The starting design is a nanobody modelled against a DUF4258 domain-containing protein from Geminocystaceae. All structures and binding outcomes described here are computed rather than measured, and residues are numbered sequentially along each chain.

Target sequence: MSGYFWTKHALSRINERSEIKELWVIDCIENPDKTKLEVDEAGDKIHYYKRIVDFDNRVLEVIVSANSTPPRIISLFFNRNLRNKL

Starting nanobody: EVQLVESGGGLVRAGGSLRLSCAASLRTSKLRIINMGWFRQDPGKEREFVAAIGWLAGYTSYPDSVKGRFTISKDNARNAVYLQMNNLKPEDTAVYYCAVNMFSLRLGSSYQYWGQGTQVTVSS

The predicted pose of the binder on its target:
């Protein structure tokens, strides 16, 4: 998982969900279809969205906190509400 | 500060090949490359996307105009990217620019640092 710090929560999600590949998570951050900034006084977060063609075109959402070096991957999941809206 | 140095441009006949190189010099280890790419520009026109490669995952992207003819590759140890251009056509004539996308909270710009450009000229 070189290049990013993965929180315990994010690691748990990828370990629980063998269908989610680490390379999909990194690619989502590196070449997203859409991004959104969540502004928060506790720390800004970037939401990255990418349609995963190899997994039934499901939309992967990855949430990254940018308040530390290296940036922290704090959550990831498939967003069912966005499948047809990207 | 990030400095990008392109090389490999020149004059080639239609149907020929060229290989462009770009090395990034990072002044600090705190900077994180997200992806690197190539763009090109004709005088008086907007820059056109040519290729990009994700820095860790390695996935590539190309527009239809170059897909199958151009291949981007990388060398992470040297902070370098390469563009292999095959079956070149006169319409590929342009100044080619290397660009790097660094991790940033700014969502309005995908590429923050650019090289000076290298001329590619494809003659009939």
């Amino acid at each position: 998982m070189s290049g990013y710090f993965w929180t315990k929560h994010a690691l748990s999600r990828i370990n629980e969900r063998s269908e989610i590949k680490e390379l999909w998570v990194i690619d989502c951050i590196e070449n997203p279809d859409k991004t959104k900034l969540e502004v928060d006084e506790a720390g800004d977060k970037i939401h990255y969205y990418k349609r995963i063609v190899d997994f039934d075109n499901r939309v992967l959402e990855v949430i990254v906190s940018a308040n530390s070096t290296p940036p922290r991957i704090i959550s990831l999941f498939f967003n069912r509400n966005l499948r047809n809206k990207l | 500060e990030v400095q990008l140095v392109e090389s490999g441009g020149g004059l080639v006949r239609a149907g020929g090949s060229l290989r462009l190189s770009c090395a990034a010099s990072l002044r600090t280890s705190k900077l994180r490359i997200i992806n690197m790419g190539w763009f090109r520009q004709d005088p008086g026109k907007e820059r056109e996307f040519v290729a990009a490669i994700g820095w860790l995952a390695g996935y590539t992207s190309y527009p239809d105009s170059v897909k199958g003819r151009f291949t981007i590759s990388k060398d992470n140890a040297r902070n370098a990217v390469y563009l292999q251009m095959n079956n070149l056509k006169p319409e590929d004539t342009a100044v080619y620019y290397c660009a790097v996308n660094m991790f940033s909270l700014r969502l309005g710009s995908s590429y923050q640092y650019w090289g000076q450009g290298t001329q590619v000229t494809v003659s009939s």

All three nanobody loops meet the target. In CDR1, Arg32 lies against target Gly3, Tyr4 and Pro71 and hydrogen-bonds to the Gly3 backbone, while Ile34 rests on target Glu30 and Asn35 bonds to its backbone. In CDR2, the backbone of Trp55, Leu56 and Ala57 also hydrogen-bonds to Glu30, and Tyr59 leans on target Asp27 in the same helix. In CDR3, Phe103 covers target Ile46, Val64, Ala66 and Pro71, with Leu105 beside Ala66. This design is the initial running best, and each trial makes one mutation in the running best.

The first trial makes L107P in CDR3, and next to the running best the variant is predicted to bind the target worse. Leu107 only grazes target Thr35, and the proline variant has no reliable pose. With so little contact to lose, the cost may come from proline constraining the loop's backbone.

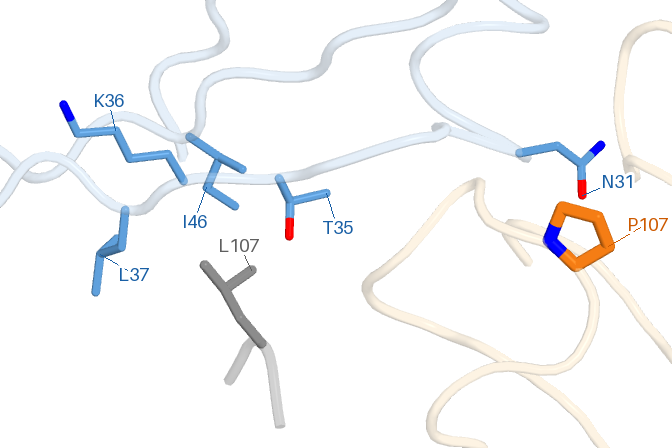
L107P laid onto the earlier pose near target Thr35, Lys36 and Leu37, with the old side chain gray, the new one orange and the target's residues blue. These views use one predicted model apiece and draw its polar contacts as dashes; the text goes by what most predictions agree on, which may be fewer bonds.

The G54E variant, changed in CDR2, loses predicted affinity. Gly54 sits at the fringe of target Glu30, and with glutamate the complex cannot be modelled with confidence. An acidic side chain here plausibly crowds the loop and repels Glu30.

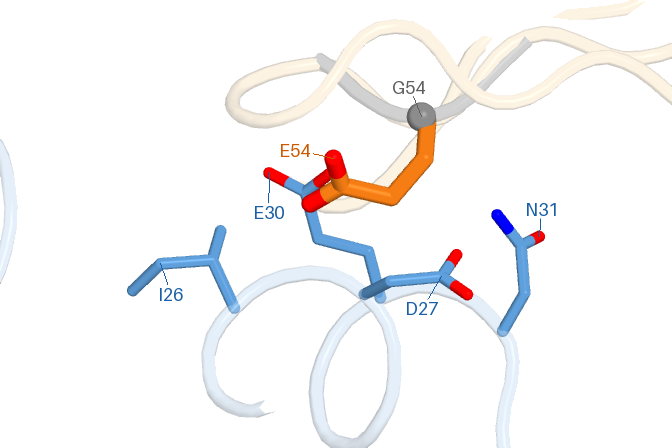
G54E laid onto the earlier pose, beside target Asp27, Glu30 and Asn31.

With R32F in CDR1, the nanobody is predicted to bind far more strongly than the running best. Phenylalanine gives up the hydrogen bond to target Gly3 but keeps the packing on Gly3, Tyr4 and Pro71 and extends it to Thr69 and Pro70. Binder Ile34 also gains contact with target Ile29. A flat, nonpolar ring appears to suit this surface of glycine, tyrosine and prolines better than a flexible, charged chain. R32F is carried forward.

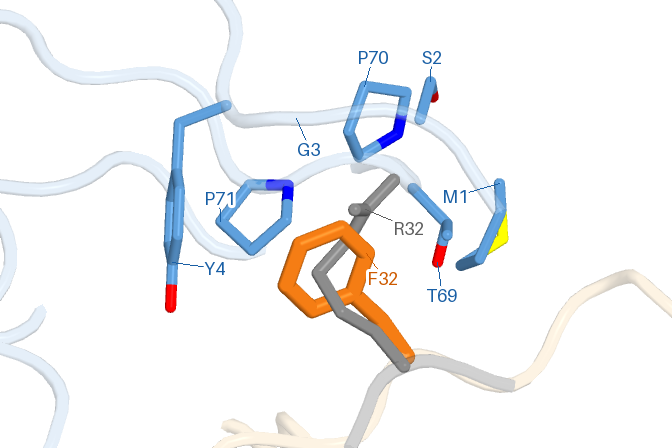
R32F among target Gly3, Tyr4, Thr69, Pro70 and Pro71.

Next to the new running best, the CDR3 variant F103L is expected to bind worse. Leucine still touches target Ala66 and Pro71 but no longer reaches Ile46 or Val64, and binder Phe32, Ile34 and Leu56 each lose some packing. The larger ring probably fills this hydrophobic patch and steadies the other loops.

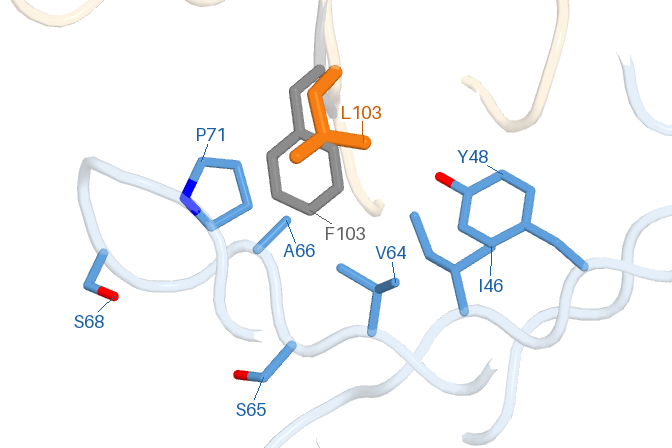
F103L facing target Ile46, Val64, Ala66 and Pro71.

The I34F variant in CDR1 suffers a large loss of computed affinity. Ile34 fits against target Tyr4, Ile29 and Glu30, whereas phenylalanine yields no dependable pose. Both are hydrophobic, which suggests a problem of size or shape.

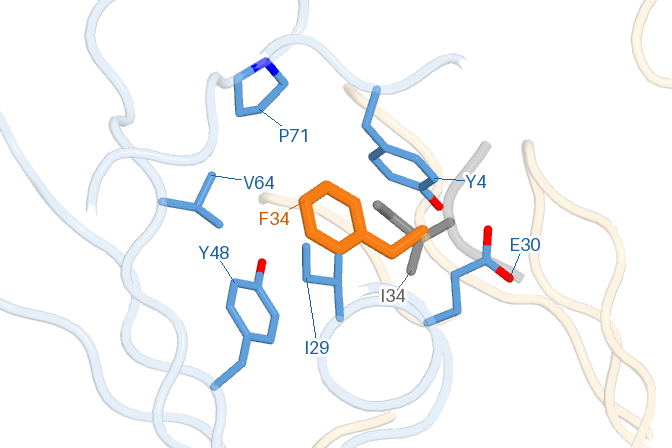
I34F with target Tyr4, Ile29 and Glu30.

With F32V, modelled binding is weaker than that of the running best. Valine only brushes target Gly3, Tyr4 and Pro71, where phenylalanine packs broadly, and a new contact between binder Lys30 and target Thr69 does not compensate. Position 32 seems to need reach as well as nonpolar character.

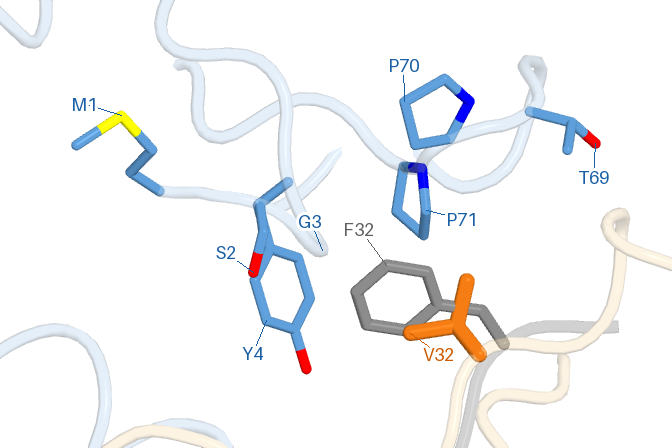
F32V beside target Gly3, Tyr4 and Pro71.

Next to the running best, the L105K variant in CDR3 is predicted to bind better. By this stage Leu105 lies against target Asp44, Ile46 and Ala66. Lysine drops the Ile46 contact, keeps Ala66 and forms a salt bridge with Asp44, while binder Leu107 settles onto target Thr35 and Lys36. The gain likely comes from giving the acidic residue a charged partner. L105K joins R32F in the running best.

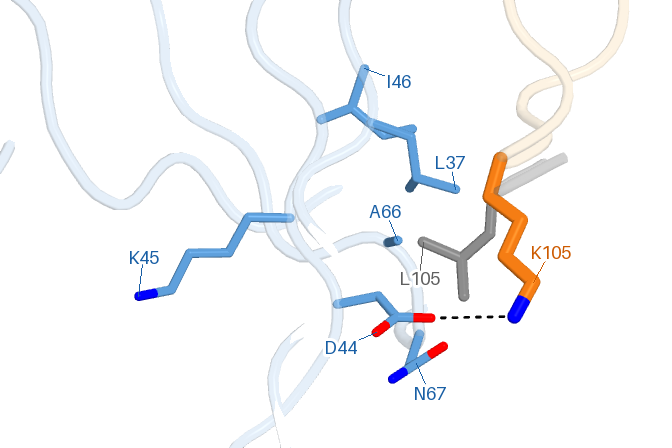
L105K near target Asp44, Ile46 and Ala66.

The A57Y variant in CDR2 loses much of its predicted affinity. Ala57 sits on target Ile26 and Asp27, with its backbone bonded to Glu30. Tyrosine reaches along the helix to touch Leu23 and hydrogen-bond to Glu22, but the Asp27 contact and the backbone bond are lost. The bulky ring apparently disturbs the loop's close fit.

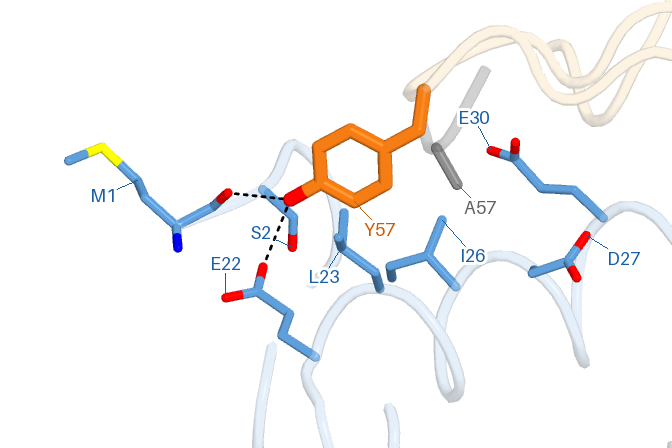
A57Y alongside target Glu22, Leu23, Ile26, Asp27 and Glu30.

When F32R restores the original arginine, computed binding is far weaker than that of the running best. The pose shifts, and Arg32 leaves phenylalanine's patch to skim target Ala66. Binder Ile34 moves from target Ile29 and Glu30 to Pro32 and Thr35, and binder Trp55 loses its bond to Glu30. The ring thus seems to help hold the pose, even with Lys105 present.

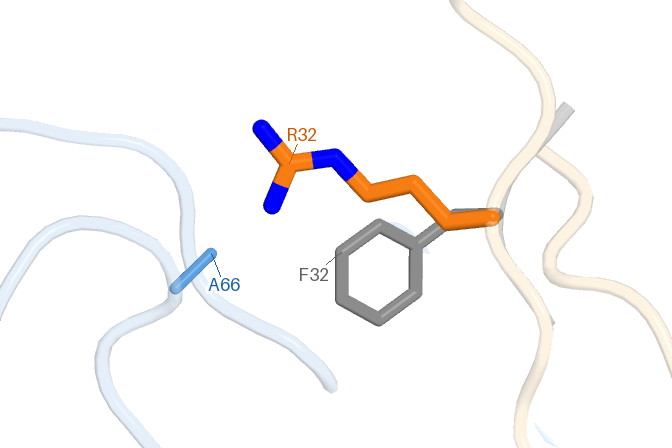
F32R and target Ala66, with the old binder laid onto the new pose.

Next to the running best, the I34Y variant is expected to bind far worse. Isoleucine's packing on target Ile29 and Glu30 gives way to a complex with no trustworthy pose. As with phenylalanine, the ring may be too large for the space.

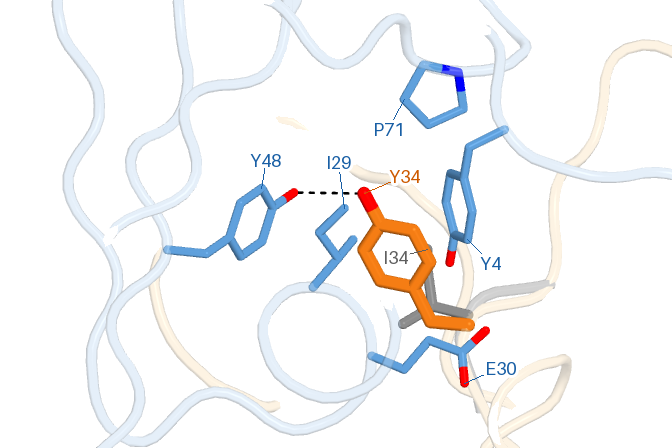
I34Y with target Tyr4, Ile29 and Glu30.

The Y59F variant in CDR2 roughly keeps its predicted affinity. Both rings rest on target Leu23 and Asp27, so the hydroxyl appears to contribute little. The running best retains Tyr59.

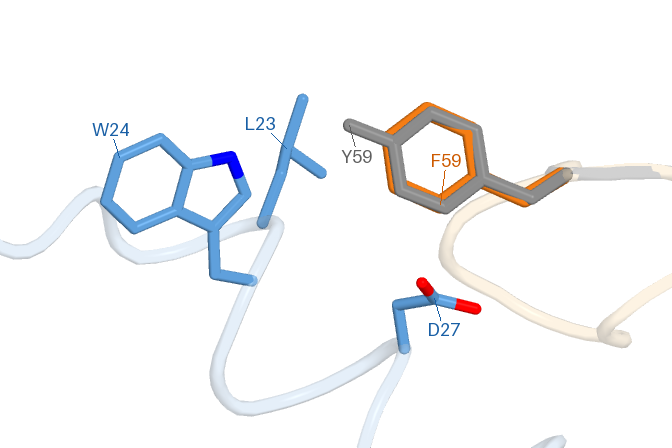
Y59F next to target Leu23, Trp24 and Asp27.

With K105M, the nanobody is modelled to bind less strongly than the running best. Methionine touches target Asn67 in place of Asp44 and Ala66, and binder Leu107 loses its packing on target Thr35, Lys36 and Leu37. Since methionine is similarly long but uncharged, the result supports the salt bridge as the source of lysine's advantage.

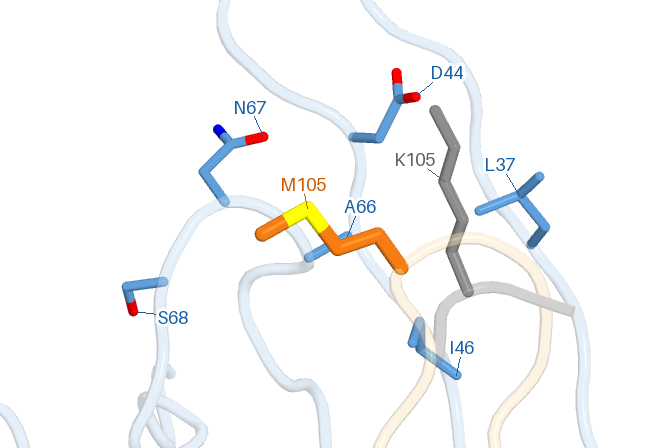
K105M near target Asp44, Ala66 and Asn67.

Next to the running best, the I34H variant is predicted to bind far worse. Histidine gives no credible pose where isoleucine packs on target Ile29 and Glu30. Rings of differing polarity all fare badly here, which points to shape as the common cause.

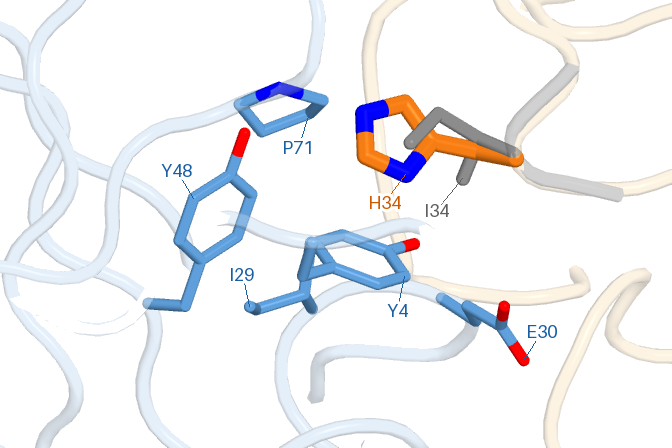
I34H laid onto the earlier pose, with target Tyr4, Ile29 and Glu30.

The Y59N variant holds about the same computed affinity. Asparagine loses tyrosine's contact with target Leu23 but stays against Asp27 and hydrogen-bonds to it. The exchange may balance out, or the position may matter little. Tyr59 again stays.

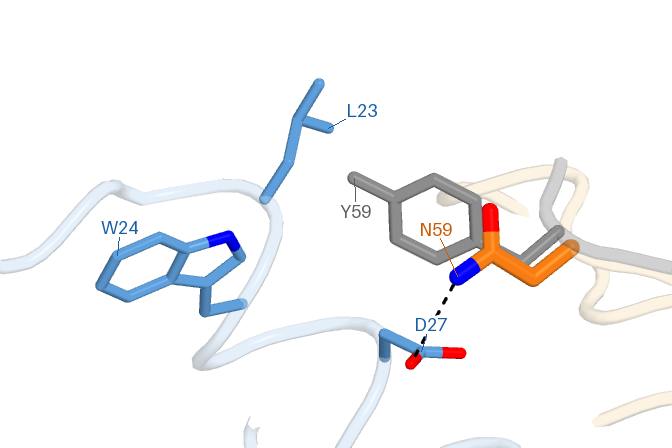
Y59N next to target Leu23, Trp24 and Asp27.

With K30S in CDR1, predicted binding is weaker than that of the running best. Lysine and serine both make only glancing contact with target Thr69, so the contacts do not explain the loss.

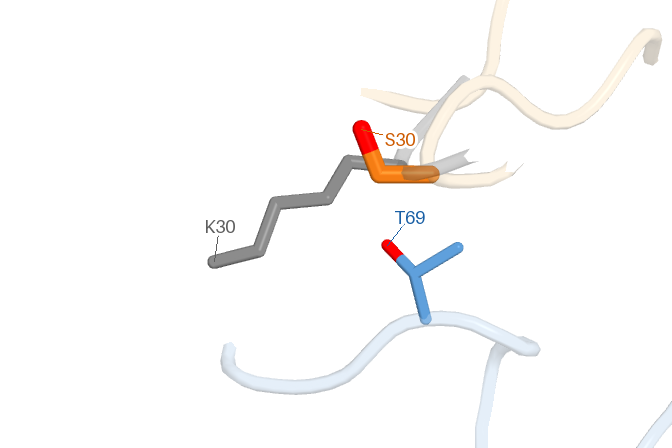
K30S beside target Thr69.

Next to the running best, the A57R variant is expected to bind worse. Arginine keeps alanine's contacts, adds target Leu23 and forms a salt bridge with Asp27. Elsewhere, however, binder Tyr59 is repositioned, binder Lys105 loses its salt bridge to target Asp44, and binder Leu107 leaves target Thr35. As with tyrosine, a large residue at position 57 seems to win local contacts at the expense of existing ones.

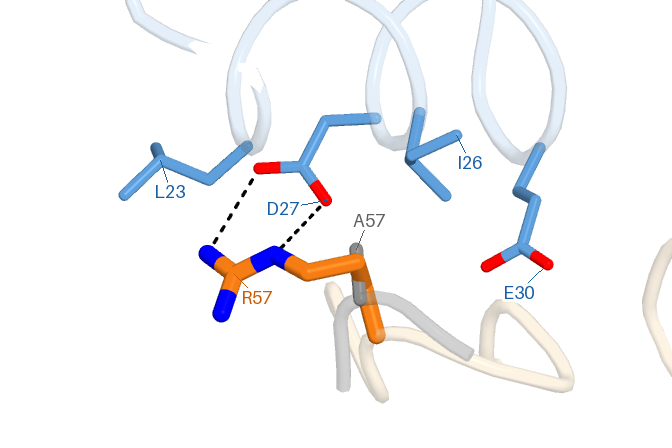
A57R alongside target Leu23, Ile26, Asp27 and Glu30.

The best design overall carries R32F and L105K. It is predicted to bind far better than the starting nanobody, although its modelled interface is only moderately confident.

Final nanobody: EVQLVESGGGLVRAGGSLRLSCAASLRTSKLFIINMGWFRQDPGKEREFVAAIGWLAGYTSYPDSVKGRFTISKDNARNAVYLQMNNLKPEDTAVYYCAVNMFSKRLGSSYQYWGQGTQVTVSS

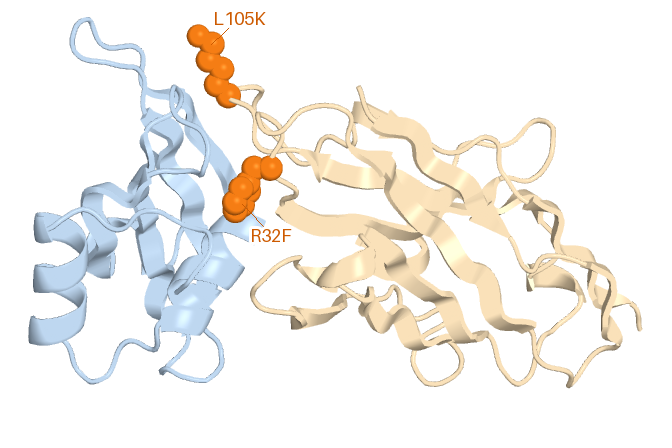
The final complex, with the target pale blue, the binder pale orange and the side chains that differ from the start as orange spheres.

The predictions favor a binder that covers the target's nonpolar patches with aromatic rings: Phe32 over target Gly3, Tyr4, Pro70 and Pro71, and Phe103 over target Ile46, Val64, Ala66 and Pro71. Between the loops, they favor a compact, branched Ile34 against target Ile29 and Glu30. They also favor small residues at binder positions 54 and 57, where the CDR2 backbone approaches Glu30, and a positively charged Lys105 paired with target Asp44. Binder position 59 accepts tyrosine, phenylalanine or asparagine. The changes to avoid in the binder are rings at 34, arginine or valine at 32, leucine at 103, bulky residues at 57, glutamate at 54, loss of the charge at 105, proline at 107 and, for reasons that remain unclear, serine at 30.